Researcher: The target is a DUF4440 domain-containing protein from Chloroflexota: MDWVRFMNAGDVERLGSLFMPAAVWIPKDEPALEGWGAISGWFQRVFGSYQYQLSVSDPVVRFAGDWAVESARVLTIVAPLDGTESSTHNGAYTIIWRRRDDELWAIDRYIDDSG

The starting nanobody, numbered sequentially, is: QVQLQESGGGLVMTGGSLRLSCAVSGRTSNVYAMAWFRQAPGKEREFVSGMLDFIGYTYSADSVKDRFTISRDKTKNTVYLQMNSLKPEDTAVYYCAAREGGEVTYRFDPDDVDYWGQGTQVTVSS

Folding the sequences together gives this model.
């Protein structure tokens, strides 16, 4: 899964290739981030302080024309770069994808949830 | 229409390996899931391993987990099943399967499959 791989690598530039310019990300326990500018700012801030390790299980995708809804369970390990204790989180997410004219899919909405 | 053609089956000794291939042709733009099923003599067709191409997610049945790996070469329009550490109970006809859009998960029962290949025989001798 590309978005998981890029998250785990802290690769903001490659993550940017997956988001619609007007995408909205709703992080767990934080205000919604509207547009790639706000979303990339969030990624740059957290990847400057933390290493993420995501493991996805039981994905389901429902297609409706040029739209798709992905839901899954996720295990997230967040390791501070300063070497302090890591935290482990079980949760779920929903991604609303949109199919572009070049047949590539991009994230329109990303919604983090505790499950 | 989507056409699926399996190859790579044959006779192999216990502990051996095989790689099955499934050539995919036709109108594939709405094919979002690919899978391998198998059917042993006198048994129902069962799920082996599948993938959601859309998100690159793969899953294998518990009985073949860690021994069988599904993969795809998009440039050749080919889906593979790498089978390692083969056992006599893996003897079956192996079928490539495809699902079109609508409501898709990474695995379903045989009744949810939209396209089947003709199958390839795998025989594992003891």
């Amino acid at each position: 899964m590309d978005w998981v791989r890029f998250m785990n690598a802290g690769d903001v530039e490659r993550l940017g290739s997956l988001f619609m310019p007007a995408a909205v990300w709703i992080p767990k326990d934080e205000p919604a981030l509207e547009g790639w500018g706000a979303i990339s700012g969030w990624f740059q801030r957290v990847f400057g302080s933390y290493q993420y390790q995501l493991s996805v299980s039981d994905p389901v995708v429902r297609f409706a024309g040029d739209w798709a809804v992905e839901s899954a369970r996720v295990l997230t390990i967040v390791a501070p770069l300063d070497g302090t204790e890591s935290s482990t989180h079980n949760g779920a997410y929903t991604i609303i994808w949109r199919r572009r004219d070049d047949e590539l899919w991009a994230i329109d909405r990303y919604i983090d949830d505790s499950g | 229409q989507v056409q699926l053609q399996e190859s790579g089956g044959g006779l192999v000794m216990t502990g051996g390996s095989l790689r099955l291939s499934c050539a995919v042709s036709g109108r594939t733009s709405n094919v979002y899931a690919m899978a391998w099923f198998r059917q042993a003599p006198g048994k129902e067709r069962e799920f082996v391993s599948g993938m959601l191409d859309f998100i690159g997610y793969t899953y294998s049945a518990d009985s073949v987990k860690d021994r069988f790996t599904i993969s795809r070469d998009k440039t050749k329009n080919t889906v593979y099943l790498q089978m390692n550490s083969l056992k006599p109970e893996d003897t079956a006809v192996y079928y490539c399967a495809a699902r079109e859009g609508g409501e898709v998960t990474y695995r379903f029962d045989p009744d949810d499959v939209d396209y089947w290949g003709q199958g390839t025989q795998v025989t594992v001798s003891s």

Modeller: All structures and binding outcomes here are computed rather than measured.

Researcher: The first trial is Y106D in the binder's CDR3. The tyrosine hydrogen-bonds to target D58 and rests against D58 and P59. Does the swap leave predicted affinity intact?

Modeller: Yes, it is about the same. Aspartate keeps the P59 contact but loses the hydrogen bond and puts a like charge near D58, so that bond seems dispensable. The starting design remains the template, our running best.

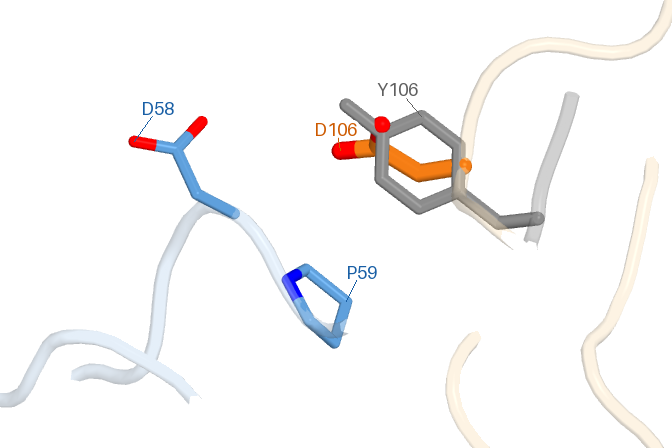
Y106D beside target D58 and P59, with the old side chain gray, the new one orange and target residues blue. Each close-up shows one of several predicted models, with close polar atoms joined by dashes; the text counts only contacts that most of the models share.

Researcher: Next come F54L, Y57E and T105A. In CDR2, F54 contacts target V61, F63, A68, W97 and W105, and Y57 contacts target M1 and P59. In CDR3, T105 touches target V60. Is the predicted effect positive, negative or null?

Modeller: Negative, so the template stays. No reliable pose emerges, and the three swaps' effects can't be separated.

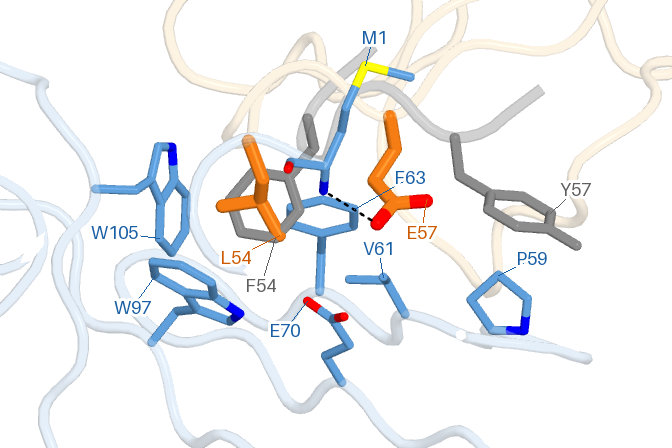
F54L and Y57E with target M1, P59, V61, F63, E70, W97 and W105.

Researcher: Does Y57N alone, replacing the ring against target M1 and P59, impair modelled binding?

Modeller: Yes, and the pose becomes uncertain. A small polar amide probably can't cover those nonpolar side chains as the ring does. We keep tyrosine.

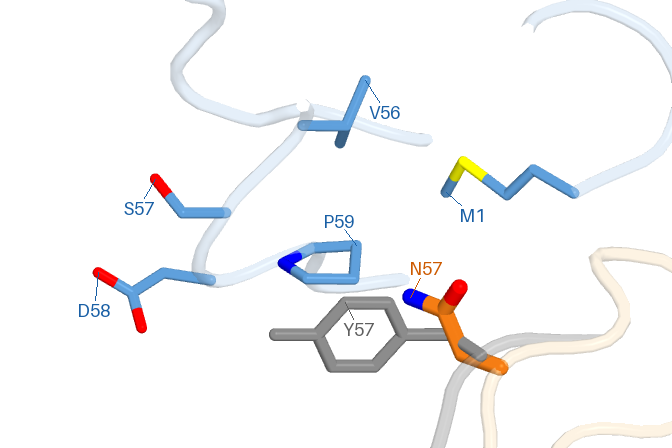
Y57N near target M1 and V56 through P59.

Researcher: In CDR1, Y32 lies against target F63 and hydrogen-bonds to target R99. What would you expect Y32R to do to binding strength?

Modeller: Probably strengthen it, and this becomes the template. Arginine keeps the F63 contact and gives up the R99 bond, while binder T105 gains a hydrogen bond to the backbone of target P59. Arginine can lie favorably against an aromatic ring, which may contribute.

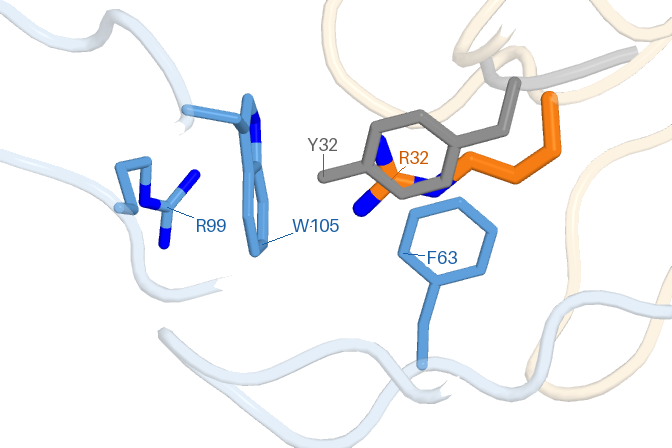
Y32R with target F63, R99 and W105.

Researcher: Tell me what L52G, Y57E and T105P together do to predicted affinity. L52, in CDR2, touches target P59, Y57 covers target M1 and P59, and T105 makes that new hydrogen bond.

Modeller: They lower it sharply, leaving no dependable pose, and are dropped. All three alter residues that meet target P59, which may explain it, though none is isolated.

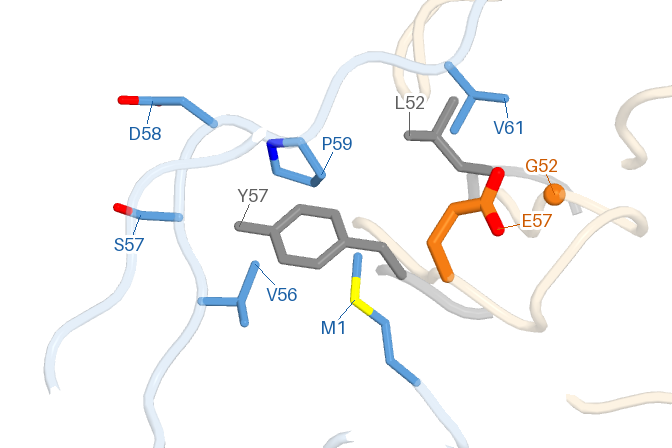
Y57E and L52G near target M1, V56 through P59, and V61.

Researcher: Is Y57T, again replacing the ring on target M1 and P59, likely to strengthen binding?

Modeller: No, it is predicted to weaken it greatly, with no settled pose. Like asparagine, threonine is short and polar, suggesting this site needs a broad nonpolar surface. The template stands.

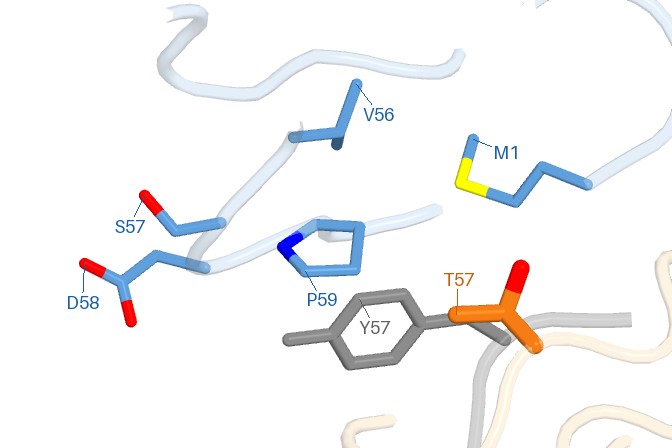
Y57T, laid onto the earlier design's pose, near target M1 and V56 through P59.

Researcher: Now G101M, G102E and R107P in CDR3. G101 grazes target F63, G102 shares a backbone hydrogen bond with it, and R107 brushes target D58. Does predicted affinity hold?

Modeller: No, it drops, so the template stays. E102 keeps the backbone bond, but M101 and P107 make no lasting contact. Binder Y106 loses target D58, and binder L52 moves from target P59 to V61. The swaps may collectively reshape the loop.

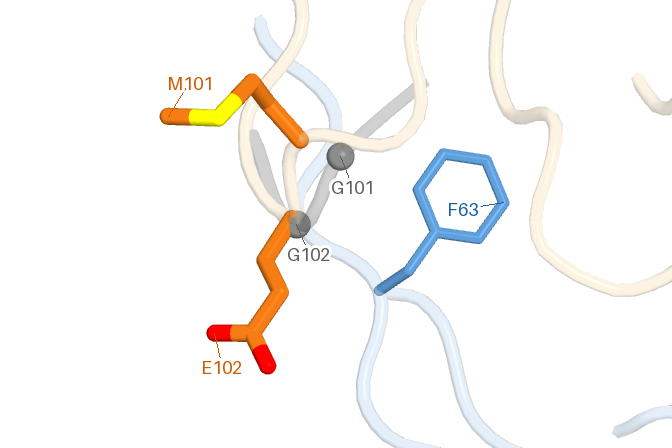
G102E and G101M beside target F63.

Researcher: F54R changes the ring nestled among target V61, F63, A68, W97 and W105. Is the computed effect positive, negative or null?

Modeller: Strongly negative, with no trustworthy pose. Burying a charge in that hydrophobic patch is probably costly, so the swap is discarded.

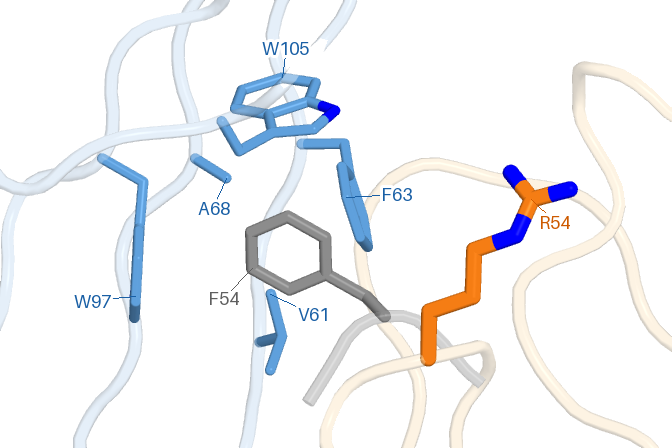
F54R, laid onto the earlier design's pose, among target V61, F63, A68, W97 and W105.

Researcher: The next trial pairs S29R with F54L. S29, in CDR1, has no stable target contact, and F54 occupies that same patch. Do they impair predicted binding?

Modeller: No, they improve it, and both join the template. R29 forms salt bridges with the target's D66 and E103 and lies against its R99 despite the like charge. L54 keeps target F63, W97 and W105 but loses V61 and A68. The salt bridges plausibly help while leucine preserves the hydrophobic contact, but neither swap is tested alone.

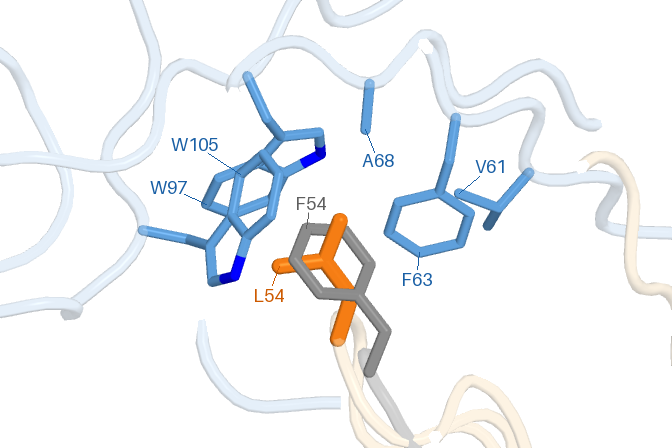
F54L among target V61, F63, A68, W97 and W105.

Researcher: The binder's own E103, in CDR3, lies against target V60 and R62. What would you expect from E103Y?

Modeller: Probably weaker binding, so glutamate stays. Tyrosine touches the same residues, and binder V104 gains contact with target F63. The likely cost is losing a negative charge beside target R62.

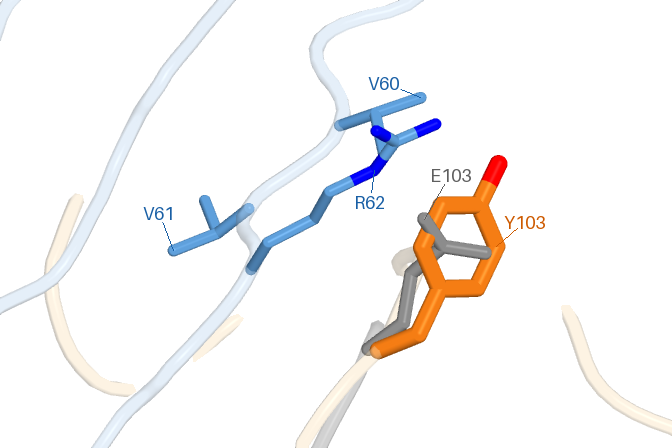
Binder E103Y with target V60, V61 and R62.

Researcher: Tell me what Y106D does to predicted affinity in the current template. The tyrosine still hydrogen-bonds to target D58 and contacts D58 and P59.

Modeller: It raises it substantially and is carried forward. As before, aspartate touches P59 and sits near the like charge of D58, while binder I55 now loses its P59 contact. These contacts don't explain the gain. The swap was neutral earlier, so its effect seems to depend on the surrounding sequence.

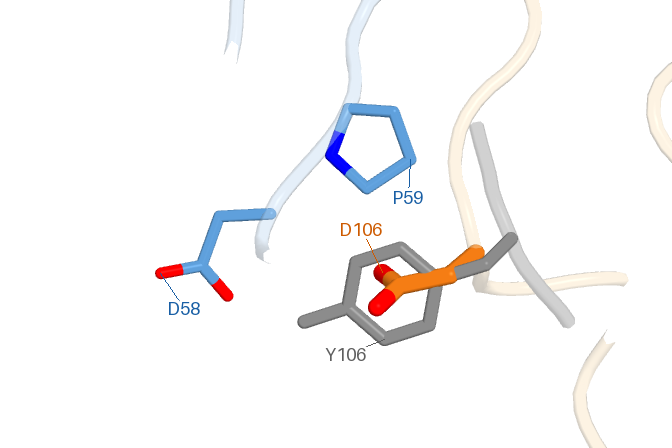
Y106D beside target D58 and P59.

Researcher: G102 makes the backbone hydrogen bond with target F63. Is G102W likely to strengthen binding?

Modeller: No, it is predicted to weaken it greatly, and the template stands. Tryptophan keeps the bond and adds contact with target R62, so the contacts don't account for the loss.

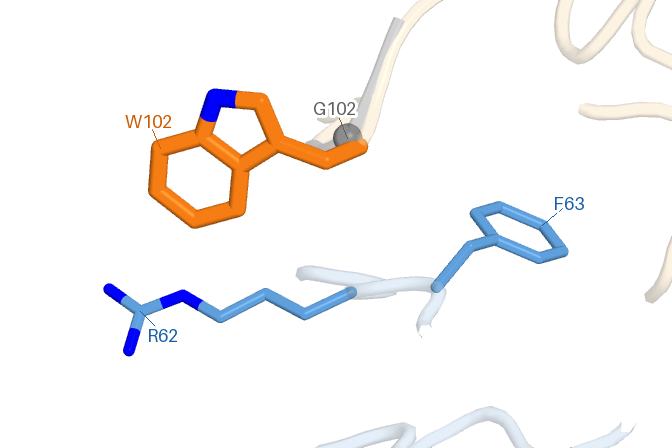
G102W beside target R62 and F63.

Researcher: In CDR2, I55 touches target M1, V61, E70 and W97. Does I55L leave modelled affinity intact?

Modeller: No, it falls steeply, so isoleucine stays. Leucine retains M1, V61 and E70 but loses W97. The two are equally large, so where the side chain branches probably determines the fit.

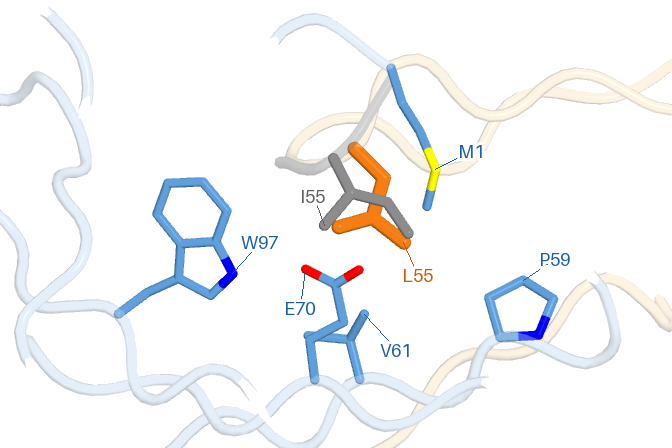
I55L with target M1, P59, V61, E70 and W97.

Researcher: Next are L52V, Y57F and E103G. L52 touches target P59, and Y57 touches target M1, V56 and P59. Binder E103 contacts target V60 and salt-bridges to R62. Is the predicted effect positive, negative or null?

Modeller: Strongly negative, and none is kept. V52 touches target V61 instead, F57 loses V56, and G103 only skims V61 and R62. Binder V104 gains target F63 and binder D106 moves off target D58, but the G102 backbone bond disappears. Losing that bond and the salt bridge may loosen CDR3, though no swap is isolated.

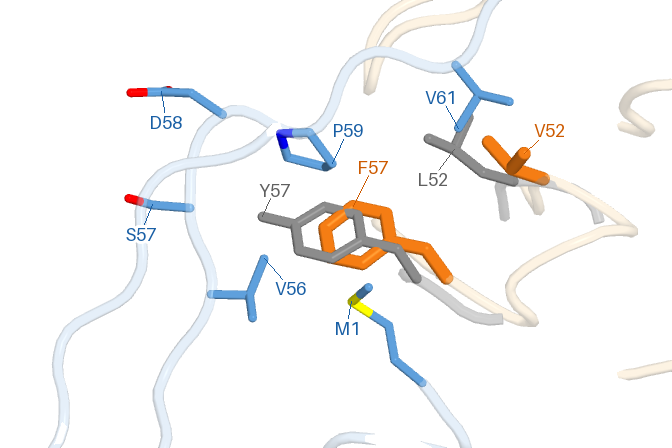
Y57F and L52V near target M1, V56 through P59, and V61.

Researcher: Now L52I, D53W and G102W. L52 touches target P59, its neighbor D53 has no persistent target contact, and G102 bonds to the backbone of target F63. Do they impair predicted binding?

Modeller: No, they improve it, and all three enter the template. I52 reaches both target P59 and V61, W53 makes no lasting contact, and W102 again touches target R62 and keeps the backbone bond. Since G102W alone did badly, one or both CDR2 swaps apparently offset or accommodate it.

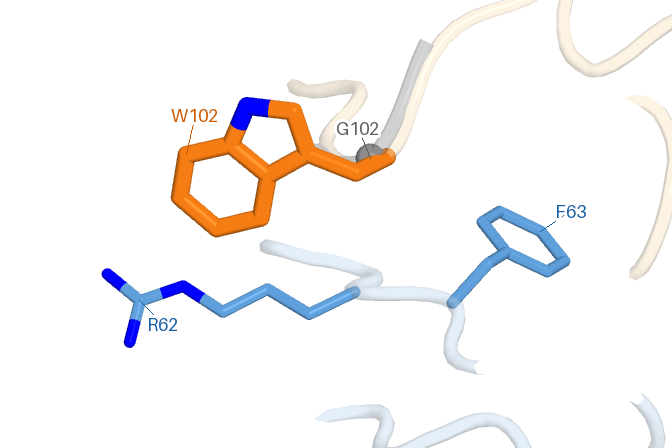
G102W beside target R62 and F63.

Researcher: What would you expect from R29F, L54F and W102E? R29 salt-bridges to target D66 and E103, and contacts R99 with a backbone hydrogen bond. L54 touches target F63, W97 and W105. W102 touches target R62 and bonds to F63.

Modeller: Probably weaker binding, so the template stays. F29 retains only contact with R99, and E102 only the backbone bond. F54 regains target V61 and A68, while binder I55 loses V61. The missing salt bridges are a plausible cause, but the swaps came together.

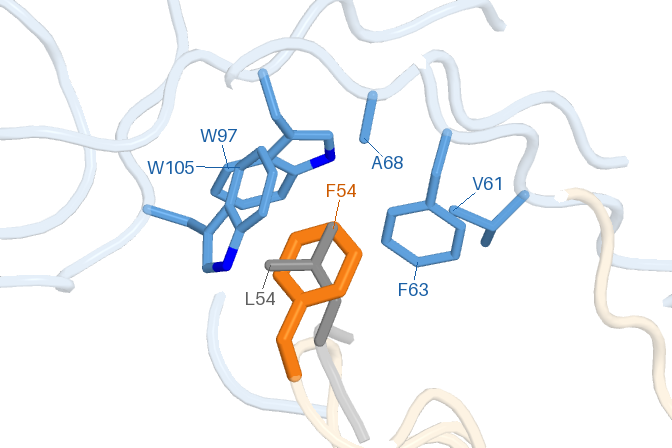
L54F among target V61, F63, A68, W97 and W105.

Researcher: Which design is best overall?

Modeller: The one carrying S29R, Y32R, L52I, D53W, F54L, G102W and Y106D. It is predicted to bind far better than the start, with a confidently modelled interface.

Its sequence is: QVQLQESGGGLVMTGGSLRLSCAVSGRTRNVRAMAWFRQAPGKEREFVSGMIWLIGYTYSADSVKDRFTISRDKTKNTVYLQMNSLKPEDTAVYYCAAREGWEVTDRFDPDDVDYWGQGTQVTVSS

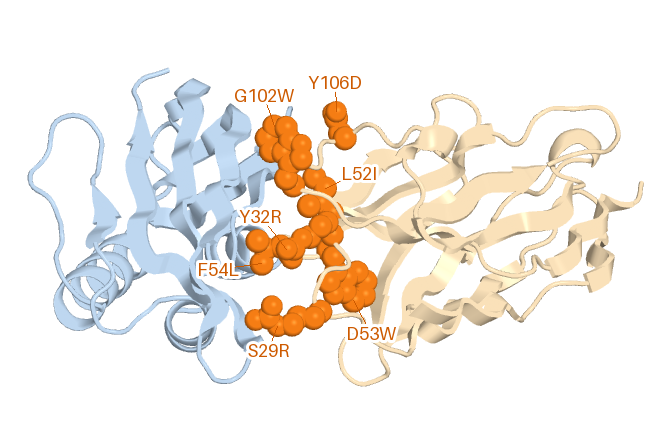
The final complex, target pale blue and binder pale orange, with side chains that differ from the start as orange spheres.

Researcher: What does this target want from a binder?

Modeller: The predictions favor hydrophobic CDR2 side chains: leucine or phenylalanine at 54 against target F63, W97 and W105, isoleucine at 55 reaching W97, and tyrosine at 57 over M1 and P59. They favor CDR3 backbone bonds from 102 and 104 to target F63 and V61, with glutamate at 103 beside target R62. In CDR1, they favor arginine at 32 against target F63 and, less certainly, at 29 near target D66 and E103.

Aspartate at 106 helps only in some backgrounds, and tryptophan at 102 is favored only alongside I52 and W53. The predictions argue against arginine at 54, leucine at 55, small polar residues at 57, and removing the charge at binder position 103.